Nanobody mutations at a mixed polar and hydrophobic site on a DUF1653 protein

The site on this DUF1653 domain-containing protein posed a problem of mixed chemistry. Strand valines and a helix phenylalanine lay close to glutamates, an arginine and a loop with exposed backbone. A nanobody covering such a surface had to shield hydrocarbon from water while compensating the polar groups it buried. All structures and outcomes here were computed predictions, untested by experiment.

Target sequence: MTEQEAERIATHRHYKGGLYRVIGVARHSETEERLVVYEQLWPKERSLWVRPEAMFEETLADGTPRFRKLAD

Starting nanobody: EVQLLESGGGLVQPGGSLRLSCAASGFTLSQYAMSWVRQAPGKGPEWVSGILTIYDSTYYAASVKGRFTISRDNSKNTLYLQMNSLRAEDTAVYYCARGFSPPNEKASNPRGQGTLVTVSS

Co-folded model of the target and the binder:
């Protein structure tokens, strides 16, 4: 998909520039750990991922969010 | 410029309650994960609580879980910490900070001047 198409549906931008759409937060059935379910949109191939909620929302050492929440 | 201003600290008896406020300016509060960090005299910073961006999920240090509640009012661009059942070990300067890094909260994140909470009989 193009960057322009991805920008229409993206909810977050990764600090390296990629666009992503958060679908929600799930719990791991065995550990109960909270996992963000999110879709990689652009520039790489669309795919579905999970990541621990704390890691997804992590602030890097320089104060940059790992995934920046985009304005509506 | 990013600014954070904490208020609401004071002297309180053990078992008492306080509500801290953090007025944010220079950025939209709801777009960033936010934390409360405290520093007791002679100790390093201790992460206390955080609120995240997707569902405003809240996280707490084990030492305060069940007693403290983090929240925010995005229309007022203000973060809060409701502290109940206060104990002597809760005595510290409390800072609000932009960001969420519980194992490793560092001074490089924007934070305010702090507000002093003293719990003493």
């Amino acid at each position: 998909m193009t960057e322009q198409e991805a920008e229409r549906i993206a909810t977050h931008r990764h600090y390296k520039g990629g666009l992503y759409r958060v679908i929600g937060v799930a719990r791991h059935s065995e550990t109960e750990e909270r996992l963000v379910v999110y879709e990689q949109l652009w520039p790489k191939e669309r795919s579905l991922w999970v990541r621990p909620e704390a890691m997804f929302e992590e602030t890097l050492a320089d104060g940059t969010p790992r995934f920046r929440k985009l304005a509506d | 410029e990013v600014q954070l201003l904490e208020s609401g600290g004071g002297l309180v008896q053990p078992g008492g309650s306080l509500r801290l406020s953090c007025a944010a300016s220079g950025f939209t509060l709801s777009q960033y994960a936010m934390s409360w960090v405290r520093q007791a005299p002679g100790k390093g910073p201790e992460w206390v609580s955080g609120i995240l961006t997707i569902y405003d999920s809240t996280y707490y240090a084990a030492s305060v879980k069940g007693r403290f509640t983090i929240s925010r009012d995005n229309s007022k661009n203000t973060l809060y910490l409701q502290m109940n059942s206060l104990r002597a070990e809760d005595t510290a300067v409390y800072y609000c900070a932009r960001g969420f890094s519980p194992p490793n909260e560092k001074a490089s994140n924007p934070r305010g001047q702090g507000t002093l909470v003293t719990v003493s009989s």

Numbering ran sequentially along each chain, without an antibody scheme. Each candidate was made from, and compared with, the reference, meaning the best binder so far.

1. Y59G removed a CDR2 tyrosine that hydrogen-bonded to target E53. The candidate was predicted to bind about as strongly as the reference, which was kept. Glycine made no steady contact, and binder S57 lost its bonds to target R34 and E53. New hydrogen bonds to target K69 and H12 may have compensated.

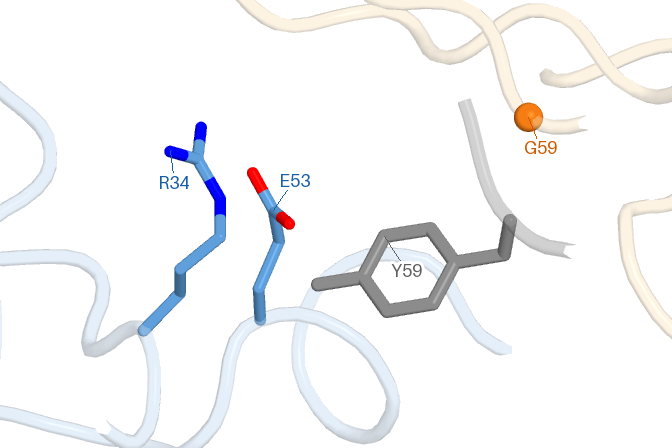
Y59G is shown near target R34 and E53, with the old side chain gray, the new residue orange and target residues blue. In every panel, a dashed line is a polar contact in that particular model; some don't hold up in repeat predictions, and the text doesn't count them.

2. T53S/Y55G/S101N changed a threonine bonded to target E57 and K69, a tyrosine resting on target V25, and a serine grazing target T59. The modelled effect on binding was neutral, and the mutations were set aside. Binder S53 kept the hydrogen bonds, G55 had no steady partner, and N101 bonded to the backbone of target T59. Gains and losses may have cancelled.

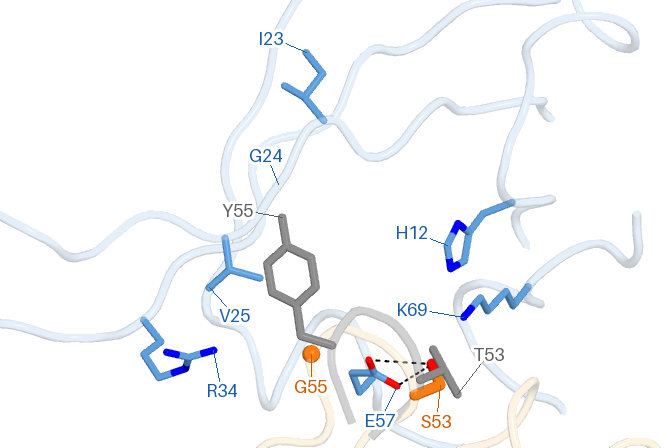
T53S and Y55G are shown with target V25, R34, E57 and K69.

3. I54L/Y59K/S101M altered the isoleucine nestled against target V22, V25, V36 and F56, along with the residues touching target E53 and T59. Against the reference, it likely tied on predicted binding and was not adopted. Binder L54 covered the same hydrophobic cluster, suggesting that a similar aliphatic side chain could serve. Binder K59 formed a salt bridge with target E53 but approached the positive target R34, while M101 made no steady contact.

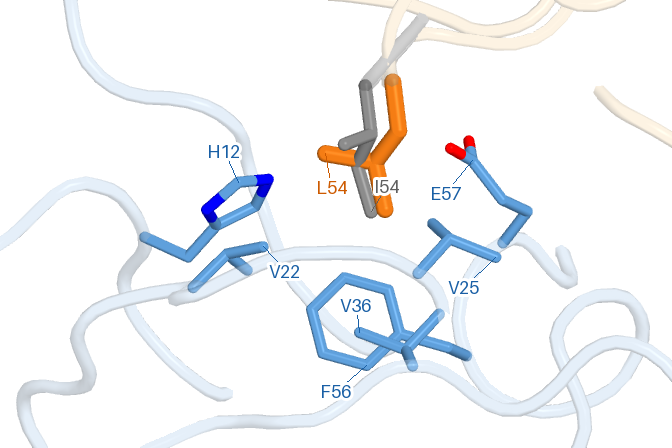
I54L is shown among target V22, V25, V36 and F56.

4. I54N put a polar amide in place of the isoleucine on that cluster. It tended to worsen computed binding, so the reference stayed. The candidate could not be placed confidently on the target, leaving its contacts unknown. Asparagine probably paid to shed water beside side chains that offered no hydrogen bonds in return.

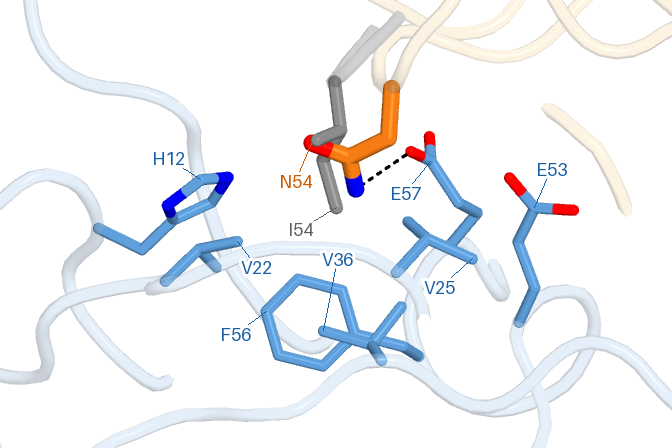
I54N is shown with target V22, V25, V36 and F56.

5. T53G removed a side chain that lay against target E57 and hydrogen-bonded to it, at a position whose backbone bonded to target E57 and K69. The candidate was predicted to bind far less strongly and was dropped. No reliable pose emerged. Losing the hydroxyl and making CDR2 more flexible were both plausible causes.

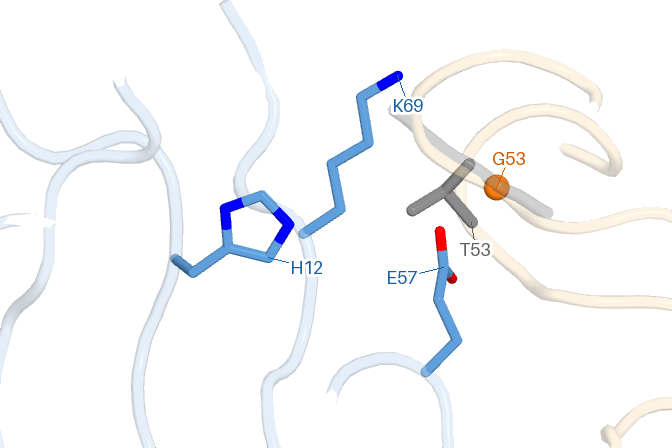
T53G is shown with target H12, E57 and K69.

6. Q31S/D56G/E105P changed a CDR1 glutamine that brushed target K69, L70 and A71, plus acidic residues in CDR2 and CDR3 with no steady contacts. The predicted effect was favorable, and this became the reference. Binder S31 only grazed target K69, while G56 and P105 had no steady partners. Elsewhere, CDR3 gained contacts with target A61 and G63, while packing against target P65 and a bond to target K69 disappeared. Removing negative charge near an acidic site or reshaping the loops may have helped, but no mutation could be credited alone.

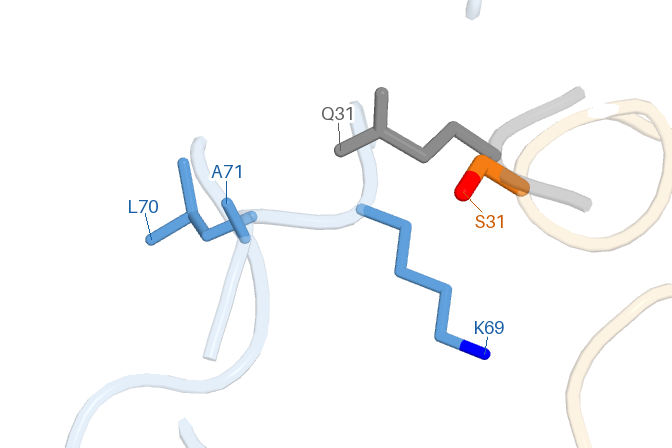
Q31S is shown beside target K69, L70 and A71.

7. T53S, now tried alone, removed a methyl group from the threonine bonded to target E57. It likely won on predicted binding and was carried forward. Serine kept both the backbone and side-chain bonds, and binder Y55 settled against target R34. Together with T53G, this suggested that the hydroxyl mattered and the methyl was dispensable, although the contacts did not clearly explain the gain.

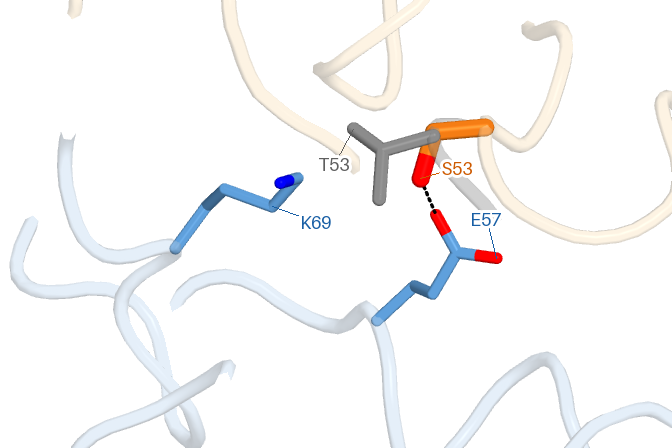
T53S is shown with target E57 and K69.

8. S57N enlarged a CDR2 serine that hydrogen-bonded to target R34 and E53. It worsened modelled binding greatly and was rejected. Asparagine pressed against both residues but bonded only to the glutamate, and binder I54 lost contact with target V25. Because the first candidate had lost the serine's bonds without a net penalty, crowding seemed a likelier cause than the missing bond.

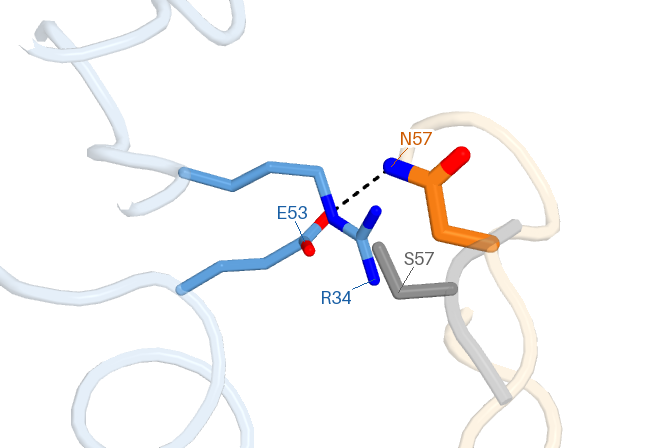
S57N is shown with target R34 and E53.

9. I54Y replaced the isoleucine touching target V22, V25, V36, F56 and E57. The candidate was expected to bind far less strongly than the reference, which remained. Tyrosine kept the backbone bond to target E57 but lay against target H12, V22 and K69, abandoning most of the cluster. Its long, rigid side chain probably could not fit where isoleucine and leucine had.

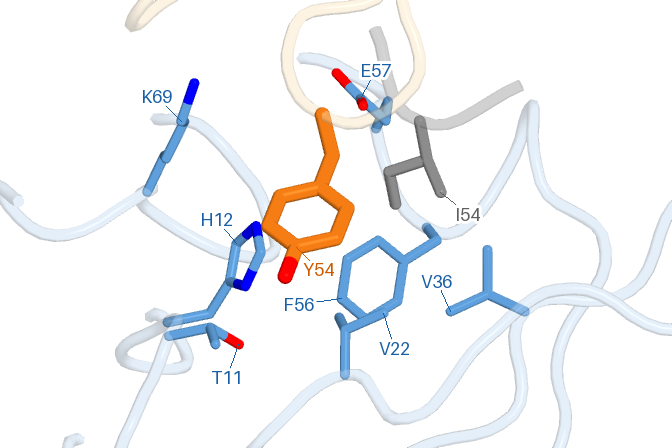
I54Y is shown with target H12, V22, V36, F56 and K69.

10. S108L replaced a CDR3 serine bonded to the backbone of target D62. The computed effect on binding was favorable, making this the reference. Leucine gave up that bond and rested against target T59. Binder S101 gained a bond to that threonine's backbone, and binder A107 took over from K106 against target A61. A snugger fit along the target loop probably outweighed the lost polar contact.

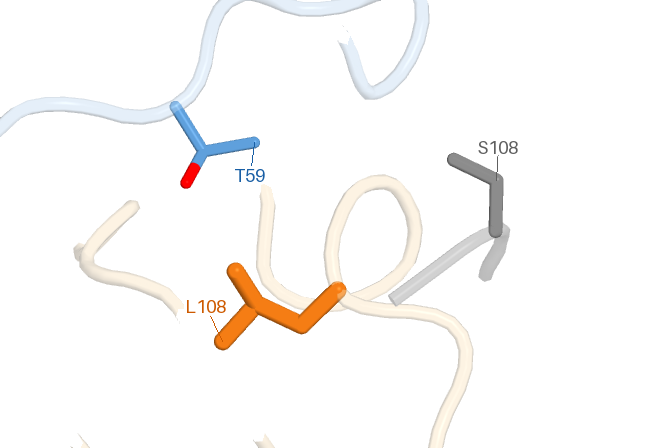
S108L is shown beside target T59, with the old binder laid onto the new pose.

11. S31N/L52I/A107V changed residues lying against target K69, the target E53 and E57 pair, and target A61, respectively. It likely lost on predicted binding, by a wide margin, and was discarded. Binder N31 added a bond to target D72, I52 kept both partners, and V107 spread across target T59, L60 and A61. Binder Y55 left target R34, and binder S101 lost its hydrogen bond. Branching near the backbone at binder position 52 or 107 may have strained the fit, but the cause was not isolated.

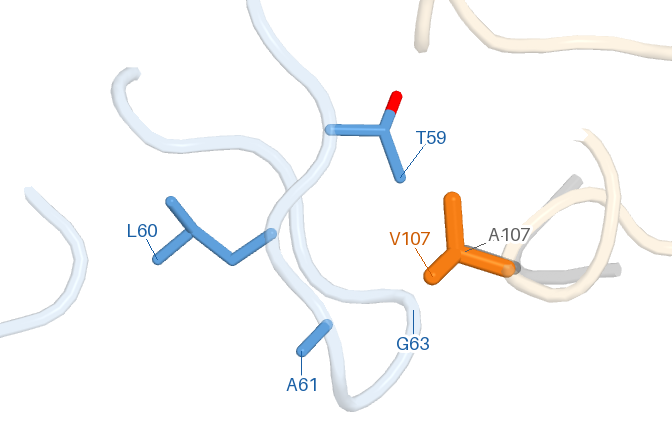
A107V is shown with target T59, L60, A61 and G63.

12. S31G/L52K/I54V altered the serine against target K69, the leucine across target E53 and E57, and the isoleucine on the hydrophobic cluster. It sharply worsened computed binding, and the reference held. The pose was too uncertain to read. Lysine may have packed poorly despite the nearby glutamates, or valine may have been too short, and a cost from glycine could not be excluded.

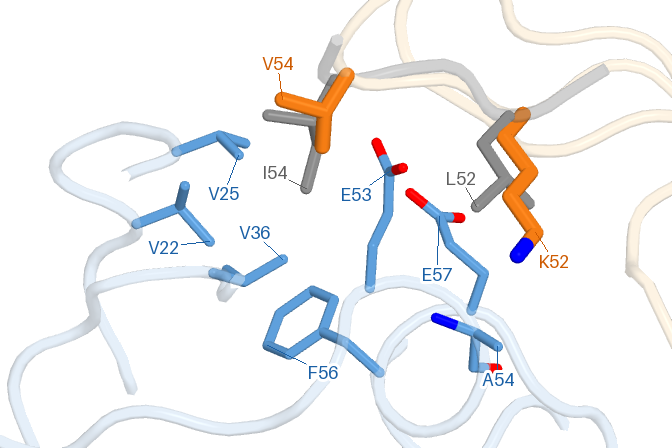
I54V and L52K are shown with target V22, V25, V36, E53, F56 and E57.

13. A33N enlarged a CDR1 alanine that only skimmed target E57. The candidate was predicted to bind far less strongly and was not kept. Asparagine bonded to the glutamate's backbone and side chain, but binder S53 lost both its bonds to that residue, and binder I54 left target V22. The new amide apparently competed with CDR2 for the same partner.

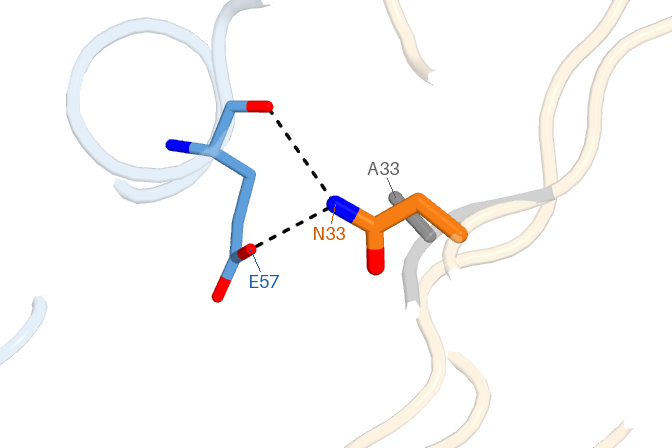
A33N is shown beside target E57.

14. A107P replaced the CDR3 alanine resting on target A61. The modelled effect was detrimental, so alanine stayed. Proline touched target L60 and A61, while CDR2 contacts shifted, with binder I54 trading target V25 and V36 for H12. Constraining CDR3 may have tilted the binder away from the hydrophobic cluster.

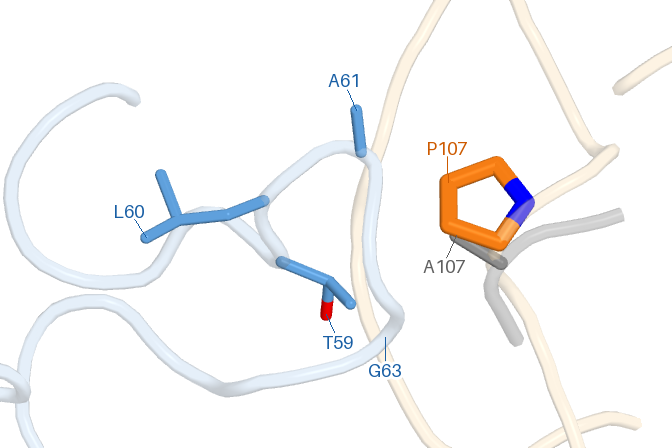
A107P is shown with target T59, L60, A61 and G63.

15. F100T replaced a CDR3 phenylalanine that lay against target A54 and E58 and bonded through its backbone to target T59. It likely lost heavily on predicted binding and was set aside. Threonine preserved the backbone-to-backbone bond but lost the other bond and the ring's packing. Backbone pairing alone was apparently not enough without a large side chain covering the end of the target helix.

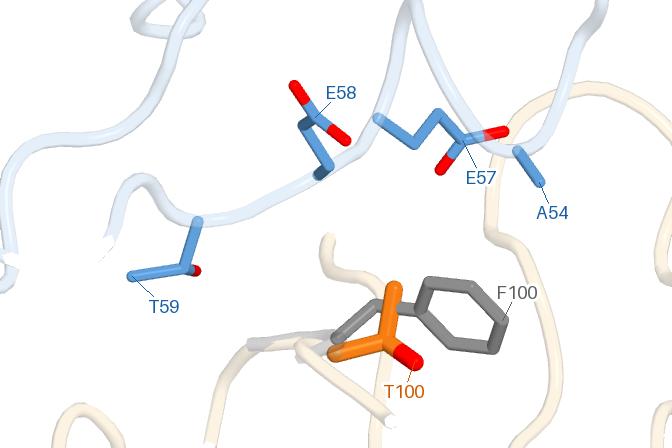
F100T is shown with target A54, E57, E58 and T59.

16. Y55R replaced the CDR2 tyrosine lying on target V25 and R34. It tended to worsen predicted binding, leaving the reference unchanged. Arginine still touched the valine but brought positive charge close to target R34. Since glycine had been tolerated here in an earlier combination, repulsion seemed a better explanation than loss of the ring alone.

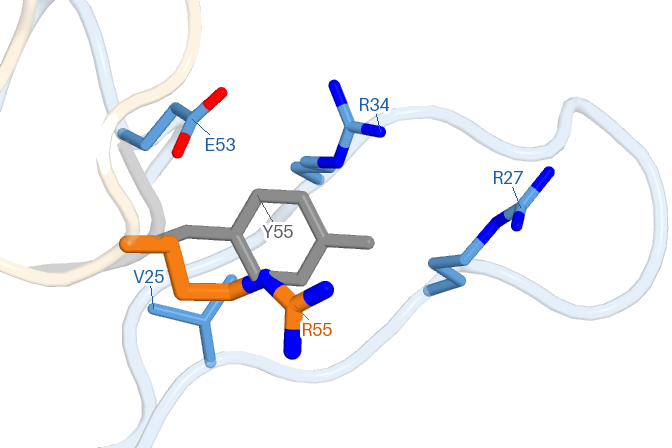
Y55R is shown with target V25, R27, R34 and E53.

The best design overall was candidate 10, which carried Q31S/T53S/D56G/E105P/S108L relative to the start. It was predicted to bind far better than the starting nanobody, with a confidently modelled interface.

Final sequence: EVQLLESGGGLVQPGGSLRLSCAASGFTLSSYAMSWVRQAPGKGPEWVSGILSIYGSTYYAASVKGRFTISRDNSKNTLYLQMNSLRAEDTAVYYCARGFSPPNPKALNPRGQGTLVTVSS

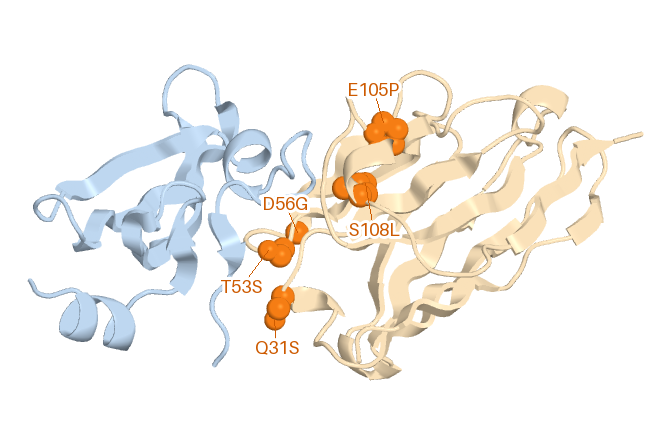
The whole final complex is shown with the target pale blue, the binder pale orange and the side chains that differ from the start as orange spheres.

The predictions favored an interface carried by CDR2 and CDR3. In CDR2, they favored a medium aliphatic side chain at position 54 against target V22, V25, V36 and F56, a small hydroxyl at 53 for target E57, and a compact serine at 57 beside target R34 and E53. Binder L52 covered the helix glutamates, while positions 55 and 59 appeared more tolerant. In CDR3, they favored phenylalanine at 100 against target A54 and E58, alanine at 107 against target A61, and leucine at 108 against target T59.

They disfavored a polar or bulky aromatic residue at binder position 54, glycine at 53, asparagine at 33 or 57, positive charge at 55, a small polar residue at 100 and proline at 107. Added contacts tended not to improve predicted binding when they disturbed the hold of CDR2 on target E57 and the hydrophobic cluster.